Q: What surface of the target does this binder cover?

A: The target is an AAA family ATPase from Stenotrophomonas, and the binder covers the edge of a strand, along with nearby helices and loops. The structures and outcomes here all come from computational prediction, with no measurement of binding behind them.

Q: The target sequence is: MKLMVGHTKGGTGKTTLALNLGVTQTLRGRDVWMVDADVQGTLLAALAQRGDRLPPIAAAHYTDGDALLSQMKQAYRYDDVVIDAGGRDSPQLRAGLIAVDVLLVPFQPRNFDLWALEDLGHLVKEAEEIRRRRGDAPLRILGVLNQADTAGQDNDQAMALATQTIPGLQALQVQIRRRKSYNNAAADGLAVTEFRPRDTKAIEEIEALVDSVFNNEKAIK

The starting minibinder, 66 residues long, is: MSIEEQLREIARRRLERYAASASEEDKKKLLELFERYLDKGFIPVGFGRRSPEEIIEFFEASLKAQ

Predicted complex (target, then binder):
Amino acid sequence: MKLMVGHTKGGTGKTTLALNLGVTQTLRGRDVWMVDADVQGTLLAALAQRGDRLPPIAAAHYTDGDALLSQMKQAYRYDDVVIDAGGRDSPQLRAGLIAVDVLLVPFQPRNFDLWALEDLGHLVKEAEEIRRRRGDAPLRILGVLNQADTAGQDNDQAMALATQTIPGLQALQVQIRRRKSYNNAAADGLAVTEFRPRDTKAIEEIEALVDSVFNNEKAIK
Amino acid sequence: MSIEEQLREIARRRLERYAASASEEDKKKLLELFERYLDKGFIPVGFGRRSPEEIIEFFEASLKAQ
């Protein structure tokens, strides 16, 4: 499956989620290709911190939209691809919307940005038109609350608004809460599912997210 | 040193490790294809479960698609 974690807004936790998804899927025995499509290279820098840690993970950096689209022709060599698209309307984000099977959109209830969601909705509509002309499958779009609050009302309102704003967005029930373990693990290039000391709640959140993204969909078009 | 230059240096060291088990002919081919891949602005920081032969195939296909 080709997965992109993407948004037109920075600071939504895309790199941390991409790292946790890709590494956890690798630890589950999948052959994963992790792709950093952001000019900052943050995902790739985090993965480089892993050193010689096993299992080894395939990873590459592409900062050009045409290059990303072209290189996705090699995706069949892997079980899964996880792309971090960065936090802006970029050629790489637009290329990913055409090339991937699934878009995962992380958003924050407290720093919710309706304008960025509307911008993403416009890009999705454009990408679906291009995909339709090419005879490609429709994009599957998933929304996840990241850095979610303990109180649920702001969480529910943010998800409802995201669902109204992005055509075809499916709201995931799993919520990723603000936890120090996500940042602490990422500093060493680790998923929380392998990090020590263990944060059981963070692990449960990431395992549920992996299950919702990878195990519930077989016919991503 | 920029983050891009640091990543390129890491990628070179990791490729050399994968190439260590390859024949001298395949090692030469790997290094040549890798430098062409870098010249396109692509930075392959890890090769996962790939053998030297599979990395050659990946690079050849990727460069041909350009």

How do they fit together?

A: The binder's strand pairs with target Ala59 and His61, while its three helices and its loops reach the surrounding surface. Each step edits the best design so far, called the parent.

Q: What does F58M do in the binder's third helix?

A: Computed binding goes down sharply. Phe58 rests against target Trp33 and Gln74, whereas methionine lies against Arg77 and Tyr78. The flexible chain probably cannot reproduce the flat ring's fit beside Trp33.

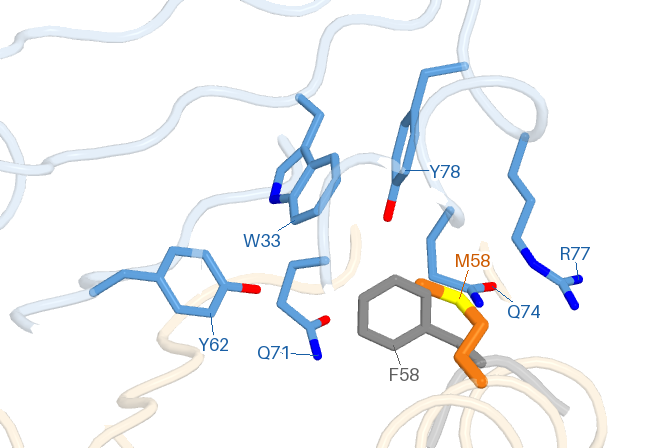
F58M is shown with the old side chain gray, the new one orange, and target residues including Trp33, Gln74, Arg77 and Tyr78 blue. Each close-up shows one of several predicted models, with close polar atoms joined by dashes; the description keeps to bonds found in a majority of the models.

Q: And G46Y, G48M, F58W and Q66Y together?

A: Computed binding goes far down, and the binder has no reliable placement. In the parent, Gly46 pairs with the backbone of target Ala59, and Gln66 hydrogen-bonds to target Ser70. Enlarging both glycines and Phe58 may crowd the interface, but no single edit can be blamed.

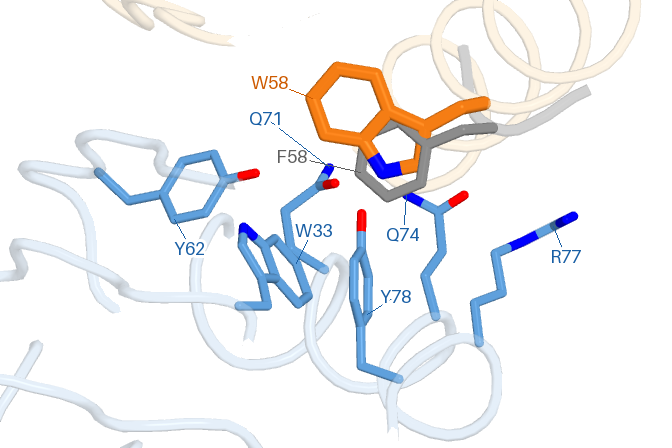
F58W is shown with target Trp33, Gln74 and Arg77.

Q: What about Y37F, P44G, G46F and F47I?

A: They send computed binding steeply down, leaving the pose uncertain. Y37F removes the hydroxyl through which the binder's second helix bonds to target Tyr62 and Gln71. The other edits alter flexibility and bulk in and beside the binder's strand, so disturbed pairing could also contribute.

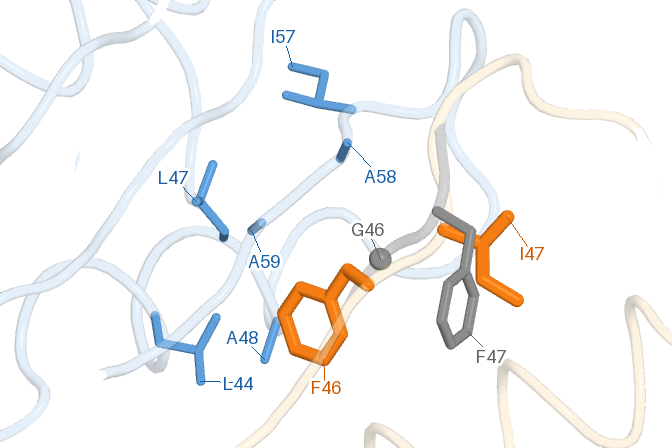
G46F and F47I appear beside target Ile57, Ala58 and Ala59.

Q: How does V45R fare in the strand?

A: Computed binding goes down a long way. Val45 touches target Leu44 and pairs with the backbone of Ala59. The model cannot settle where the variant sits, but a long, charged side chain seems ill suited to this nonpolar patch.

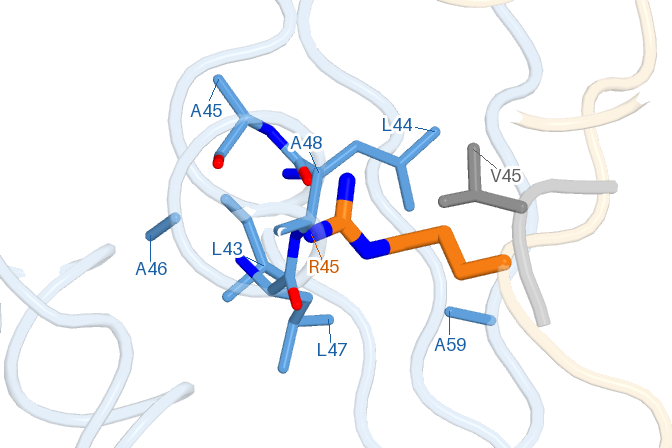
V45R is laid onto the parent's pose near target Leu44, Leu47, Ala48 and Ala59.

Q: What follows from Y37L, F42W, I43L and G48F?

A: Computed binding goes down heavily, with no dependable pose. The parent's Phe42 lies against target Tyr62, Ala67 and Gln71, and its Ile43 pairs with target His61. Reshaping these residues, losing the Tyr37 hydroxyl or enlarging Gly48 could each matter.

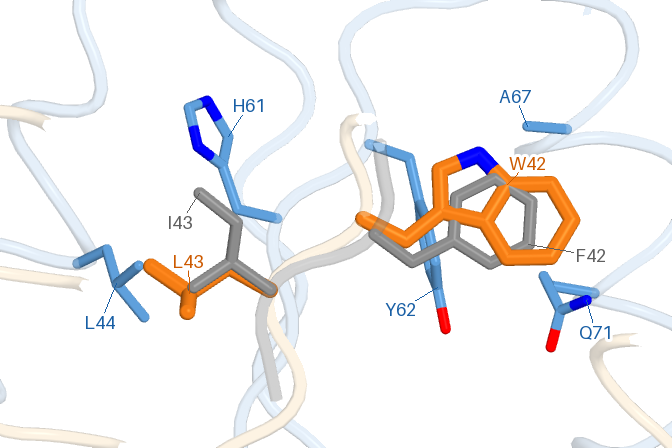
F42W and I43L are drawn with target Leu44, His61, Tyr62 and Ala67.

Q: Suppose the edits are L7D, G46A, F47V and A61M?

A: Computed binding again goes far down, and the new contacts are unresolved. Binder Leu7, in the first helix, normally meets target Leu44, where a charged aspartate would plausibly be costly. This step cannot separate that from the other edits.

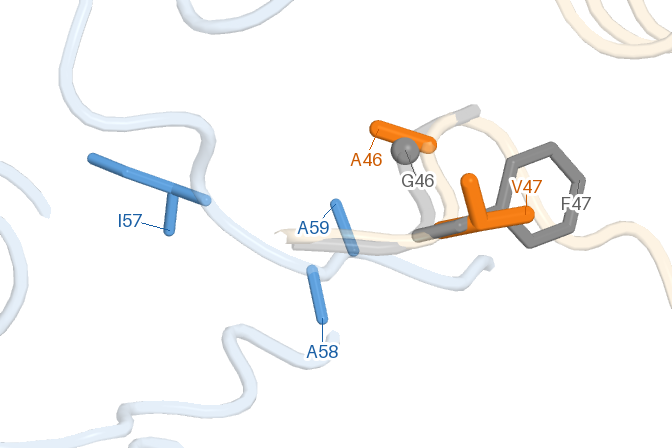
G46A and F47V are shown near target Ile57, Ala58 and Ala59.

Q: And I10Y, F47G, G48M and F58D?

A: That combination takes computed binding down sharply. No trustworthy pose emerges. Putting a small acid where binder Phe58 meets target Trp33 is one likely cost, although the accompanying edits may share the blame.

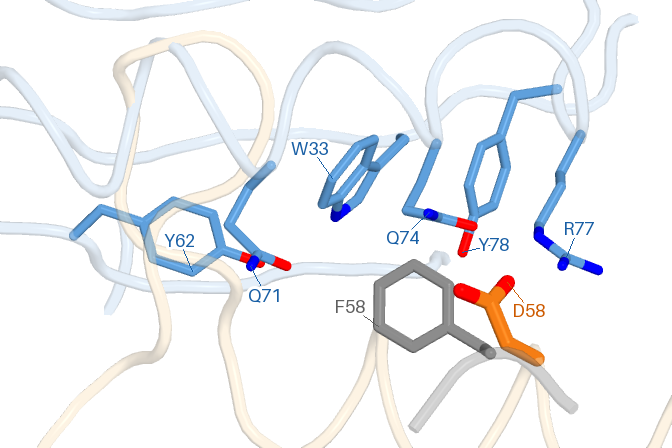
F58D is overlaid on the parent's pose among target Trp33, Gln74 and Tyr78.

Q: What happens with R17I, F47Y, F58Y and A65N?

A: Computed binding goes down. The salt bridge from binder Arg17 to target Asp52 disappears, and isoleucine finds no lasting partner. Tyr58 keeps contact with target Gln74 and hydrogen-bonds to Gln71, but no longer rests on Trp33. Binder Tyr47 and Asn65 only graze the target, so the lost salt bridge and ring contact are the likelier causes.

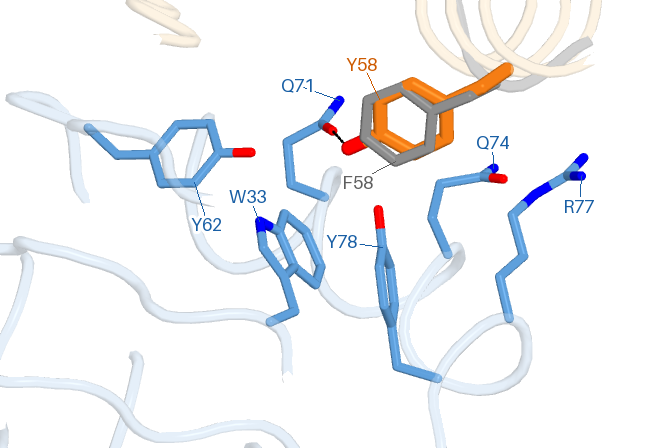
F58Y appears with target Trp33, Gln71 and Gln74.

Q: What does G48W do alone, in the loop after the strand?

A: It drives computed binding far down. Gly48 lightly brushes target Pro56, Ile57 and Ala58, and the tryptophan variant cannot be placed with confidence. The loop may need glycine's small size or backbone freedom, which would also fit the earlier steps carrying methionine or phenylalanine here.

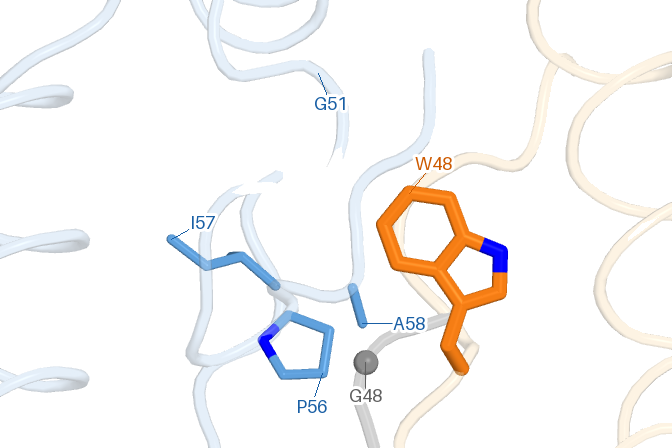
G48W is laid onto the parent's pose beside target Pro56, Ile57 and Ala58.

Q: How about Y18W, in the first helix?

A: Computed binding goes down by a wide margin. Tyr18's faint contact with target Pro56 is lost, as is the bond from binder Gln66 to target Ser70. Binder Arg14 trades its hydrogen bond to target Gly51 for packing against Ala48 and Gly51, while binder Arg50 gains a bond to the backbone of target Arg77. These mixed shifts do not readily explain so large a drop.

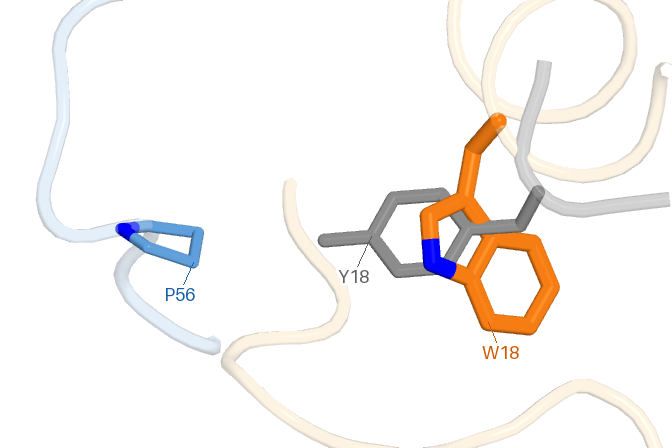
Y18W is shown with target Pro56.

Q: And P44V, in the strand?

A: Computed binding goes up, and this becomes the parent. Valine, like proline, only skims target Ala59 and Ala60. The changes lie elsewhere: binder Leu7 now meets target Ala45, binder Val45 meets target Ala48, and binder Arg14 rests against target Gly51 instead of hydrogen-bonding to it. Valine suits a strand better than proline does, so it may help its neighbours settle.

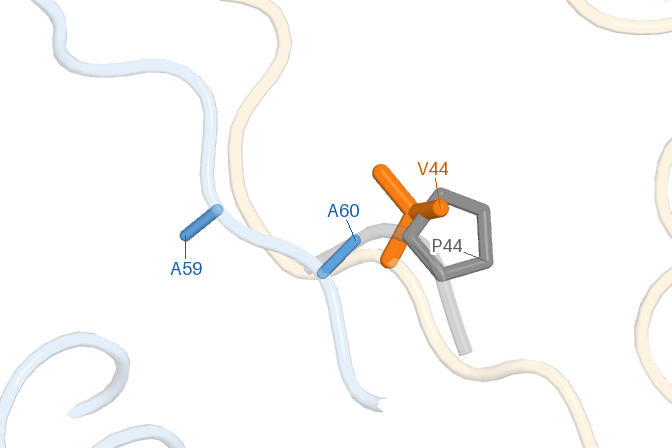
P44V is drawn beside target Ala59 and Ala60.

Q: What comes of E4L, early in the first helix?

A: Computed binding holds about level, so the edit is not kept. Glu4 has no consistent partner, whereas leucine reaches target His61. Meanwhile binder Arg14 and Tyr37 lose packing against target Gly51 and Tyr62 respectively, perhaps cancelling the gain.

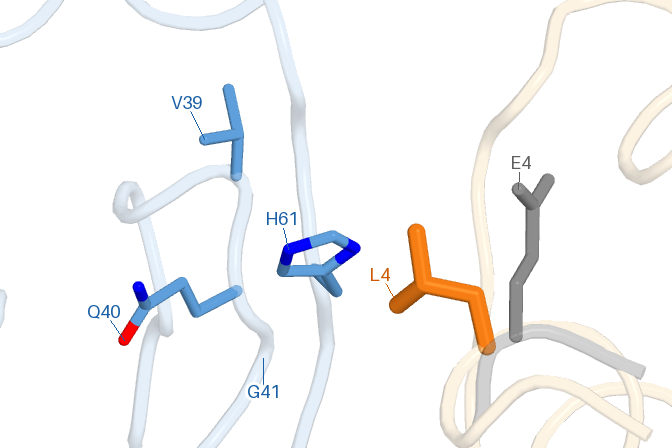
E4L appears near target Gln40 and His61.

Q: What about I43S, in the strand?

A: With serine there, computed binding goes down. Backbone pairing with target His61 survives, but isoleucine's contact with target Leu44 is gone, and binder Tyr37 stops leaning on target Tyr62. The strand appears to need nonpolar packing as well as backbone bonds.

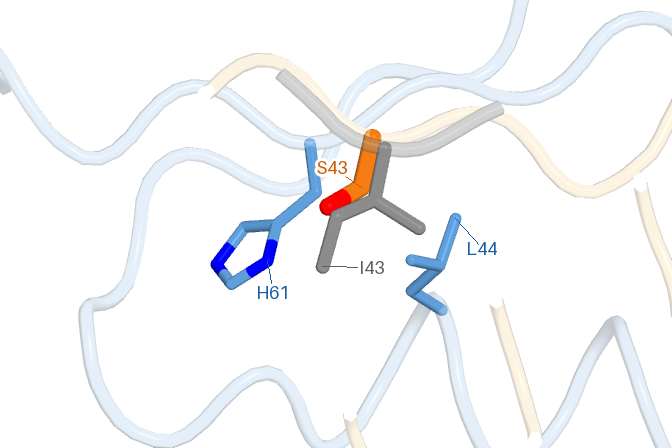
I43S is shown with target Leu44 and His61.

Q: How do I3R, V45I, F47Y and A61D fare?

A: Computed binding goes up, and all four pass into the new parent. Where Ile3 hardly reached target Gln40, Arg3 hydrogen-bonds to that residue's backbone and to Thr42, and lies along Gly41 and Ala45. Binder Ile45 keeps valine's contacts and extends its packing to target Leu47 and Ala59.

Binder Asp61 replaces a marginal alanine contact with a salt bridge to target Arg77, and binder Glu57 gains one too. Binder Tyr47, like phenylalanine before it, only brushes the surface. Fuller packing and complementary polar contacts plausibly help, but no edit can be credited alone.

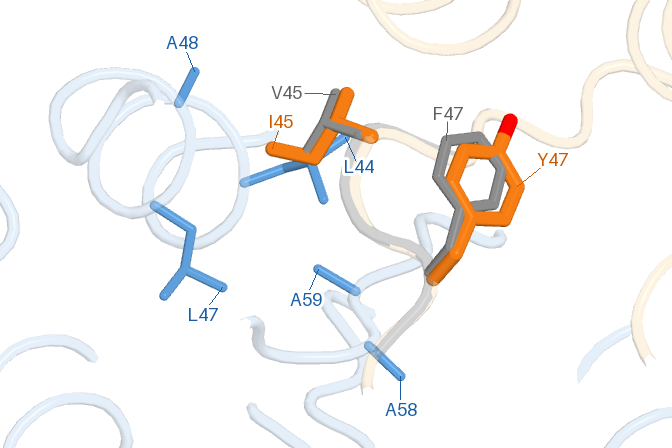
V45I and F47Y are drawn with target Leu44, Leu47, Ala48, Ala58 and Ala59.

Q: What does S62L do in the third helix?

A: It brings computed binding down. Ser62 hydrogen-bonds to target Gln71 through both backbone and side chain, while leucine merely rests against it. Binder Arg50 also loses its bond to the backbone of target Arg77. A small polar residue seems the better partner for Gln71.

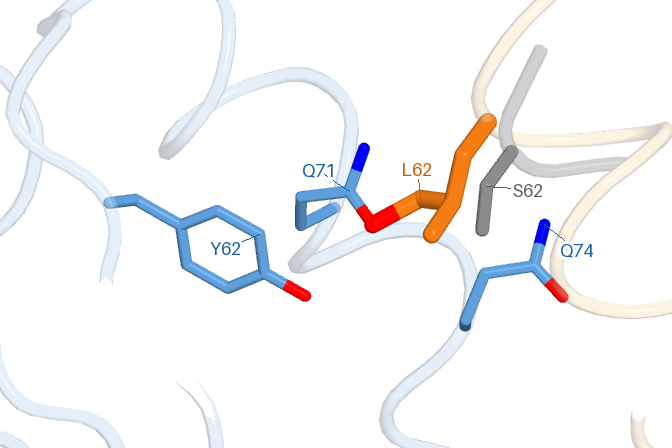
S62L appears beside target Tyr62, Gln71 and Gln74.

Q: And I10P, in the first helix?

A: Computed binding goes down. Ile10 sits against target Ala48, a contact proline does not maintain. Binder Arg3 also loses its bond to target Thr42, and binder Leu7 leaves target Ala45. Proline lacks the backbone hydrogen a helix uses, so it may distort this whole stretch.

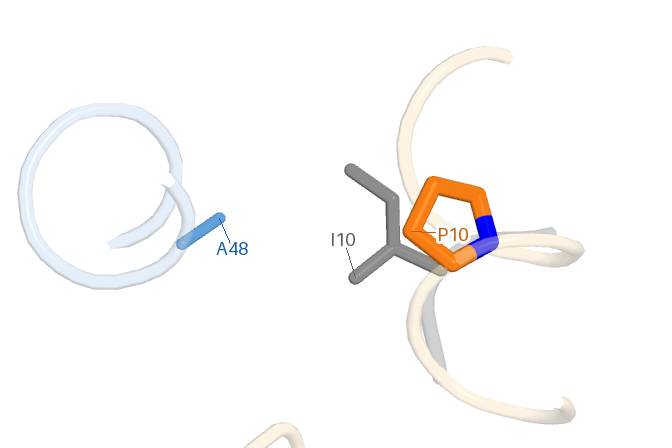
I10P is shown with target Ala48.

Q: Which design is best overall?

A: The one carrying P44V together with I3R, V45I, F47Y and A61D. Relative to the start, its computed binding goes up greatly, and its interface is predicted with confidence.

Its sequence is: MSREEQLREIARRRLERYAASASEEDKKKLLELFERYLDKGFIVIGYGRRSPEEIIEFFEDSLKAQ

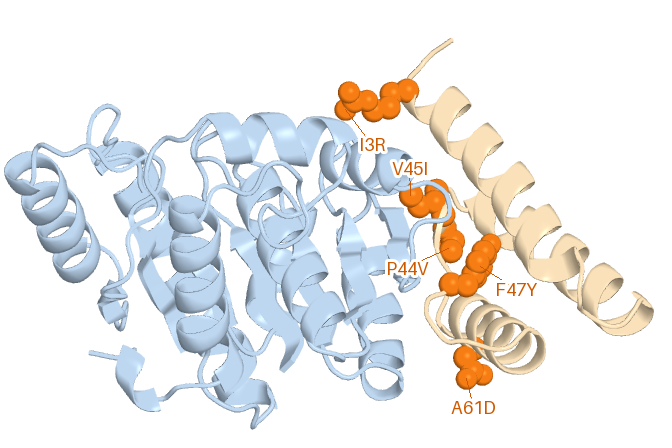
The whole complex shows the target pale blue and the binder pale orange, with side chains that differ from the start as orange spheres.

Q: So what does this target want from a binder?

A: The predictions favor a strand whose positions 43, 45 and 46 pair with target His61 and Ala59, with valine rather than proline at binder position 44. Nonpolar binder residues Leu7, Ile10, Ile43 and Ile45 cover the patch around target Leu44 and Ala48. Aromatic rings serve alongside, with binder Tyr37 and Phe42 against target Tyr62, and binder Phe58 against target Trp33.

Around that core, they favor matched polar groups. Binder Arg17 and Arg50 face target Asp52 and Asp31, binder Glu57 and Asp61 face target Arg77, and binder Ser62 bonds to target Gln71. The binder's arginines at 3, 14 and 49 reach the target's backbone.

Single edits to the binder argue against arginine at 45, serine at 43, methionine at 58, leucine at 62, proline at 10, and tryptophan at 18 or 48. Keeping Gly46 also looks prudent, though its replacements lower computed binding in steps that carry other edits too.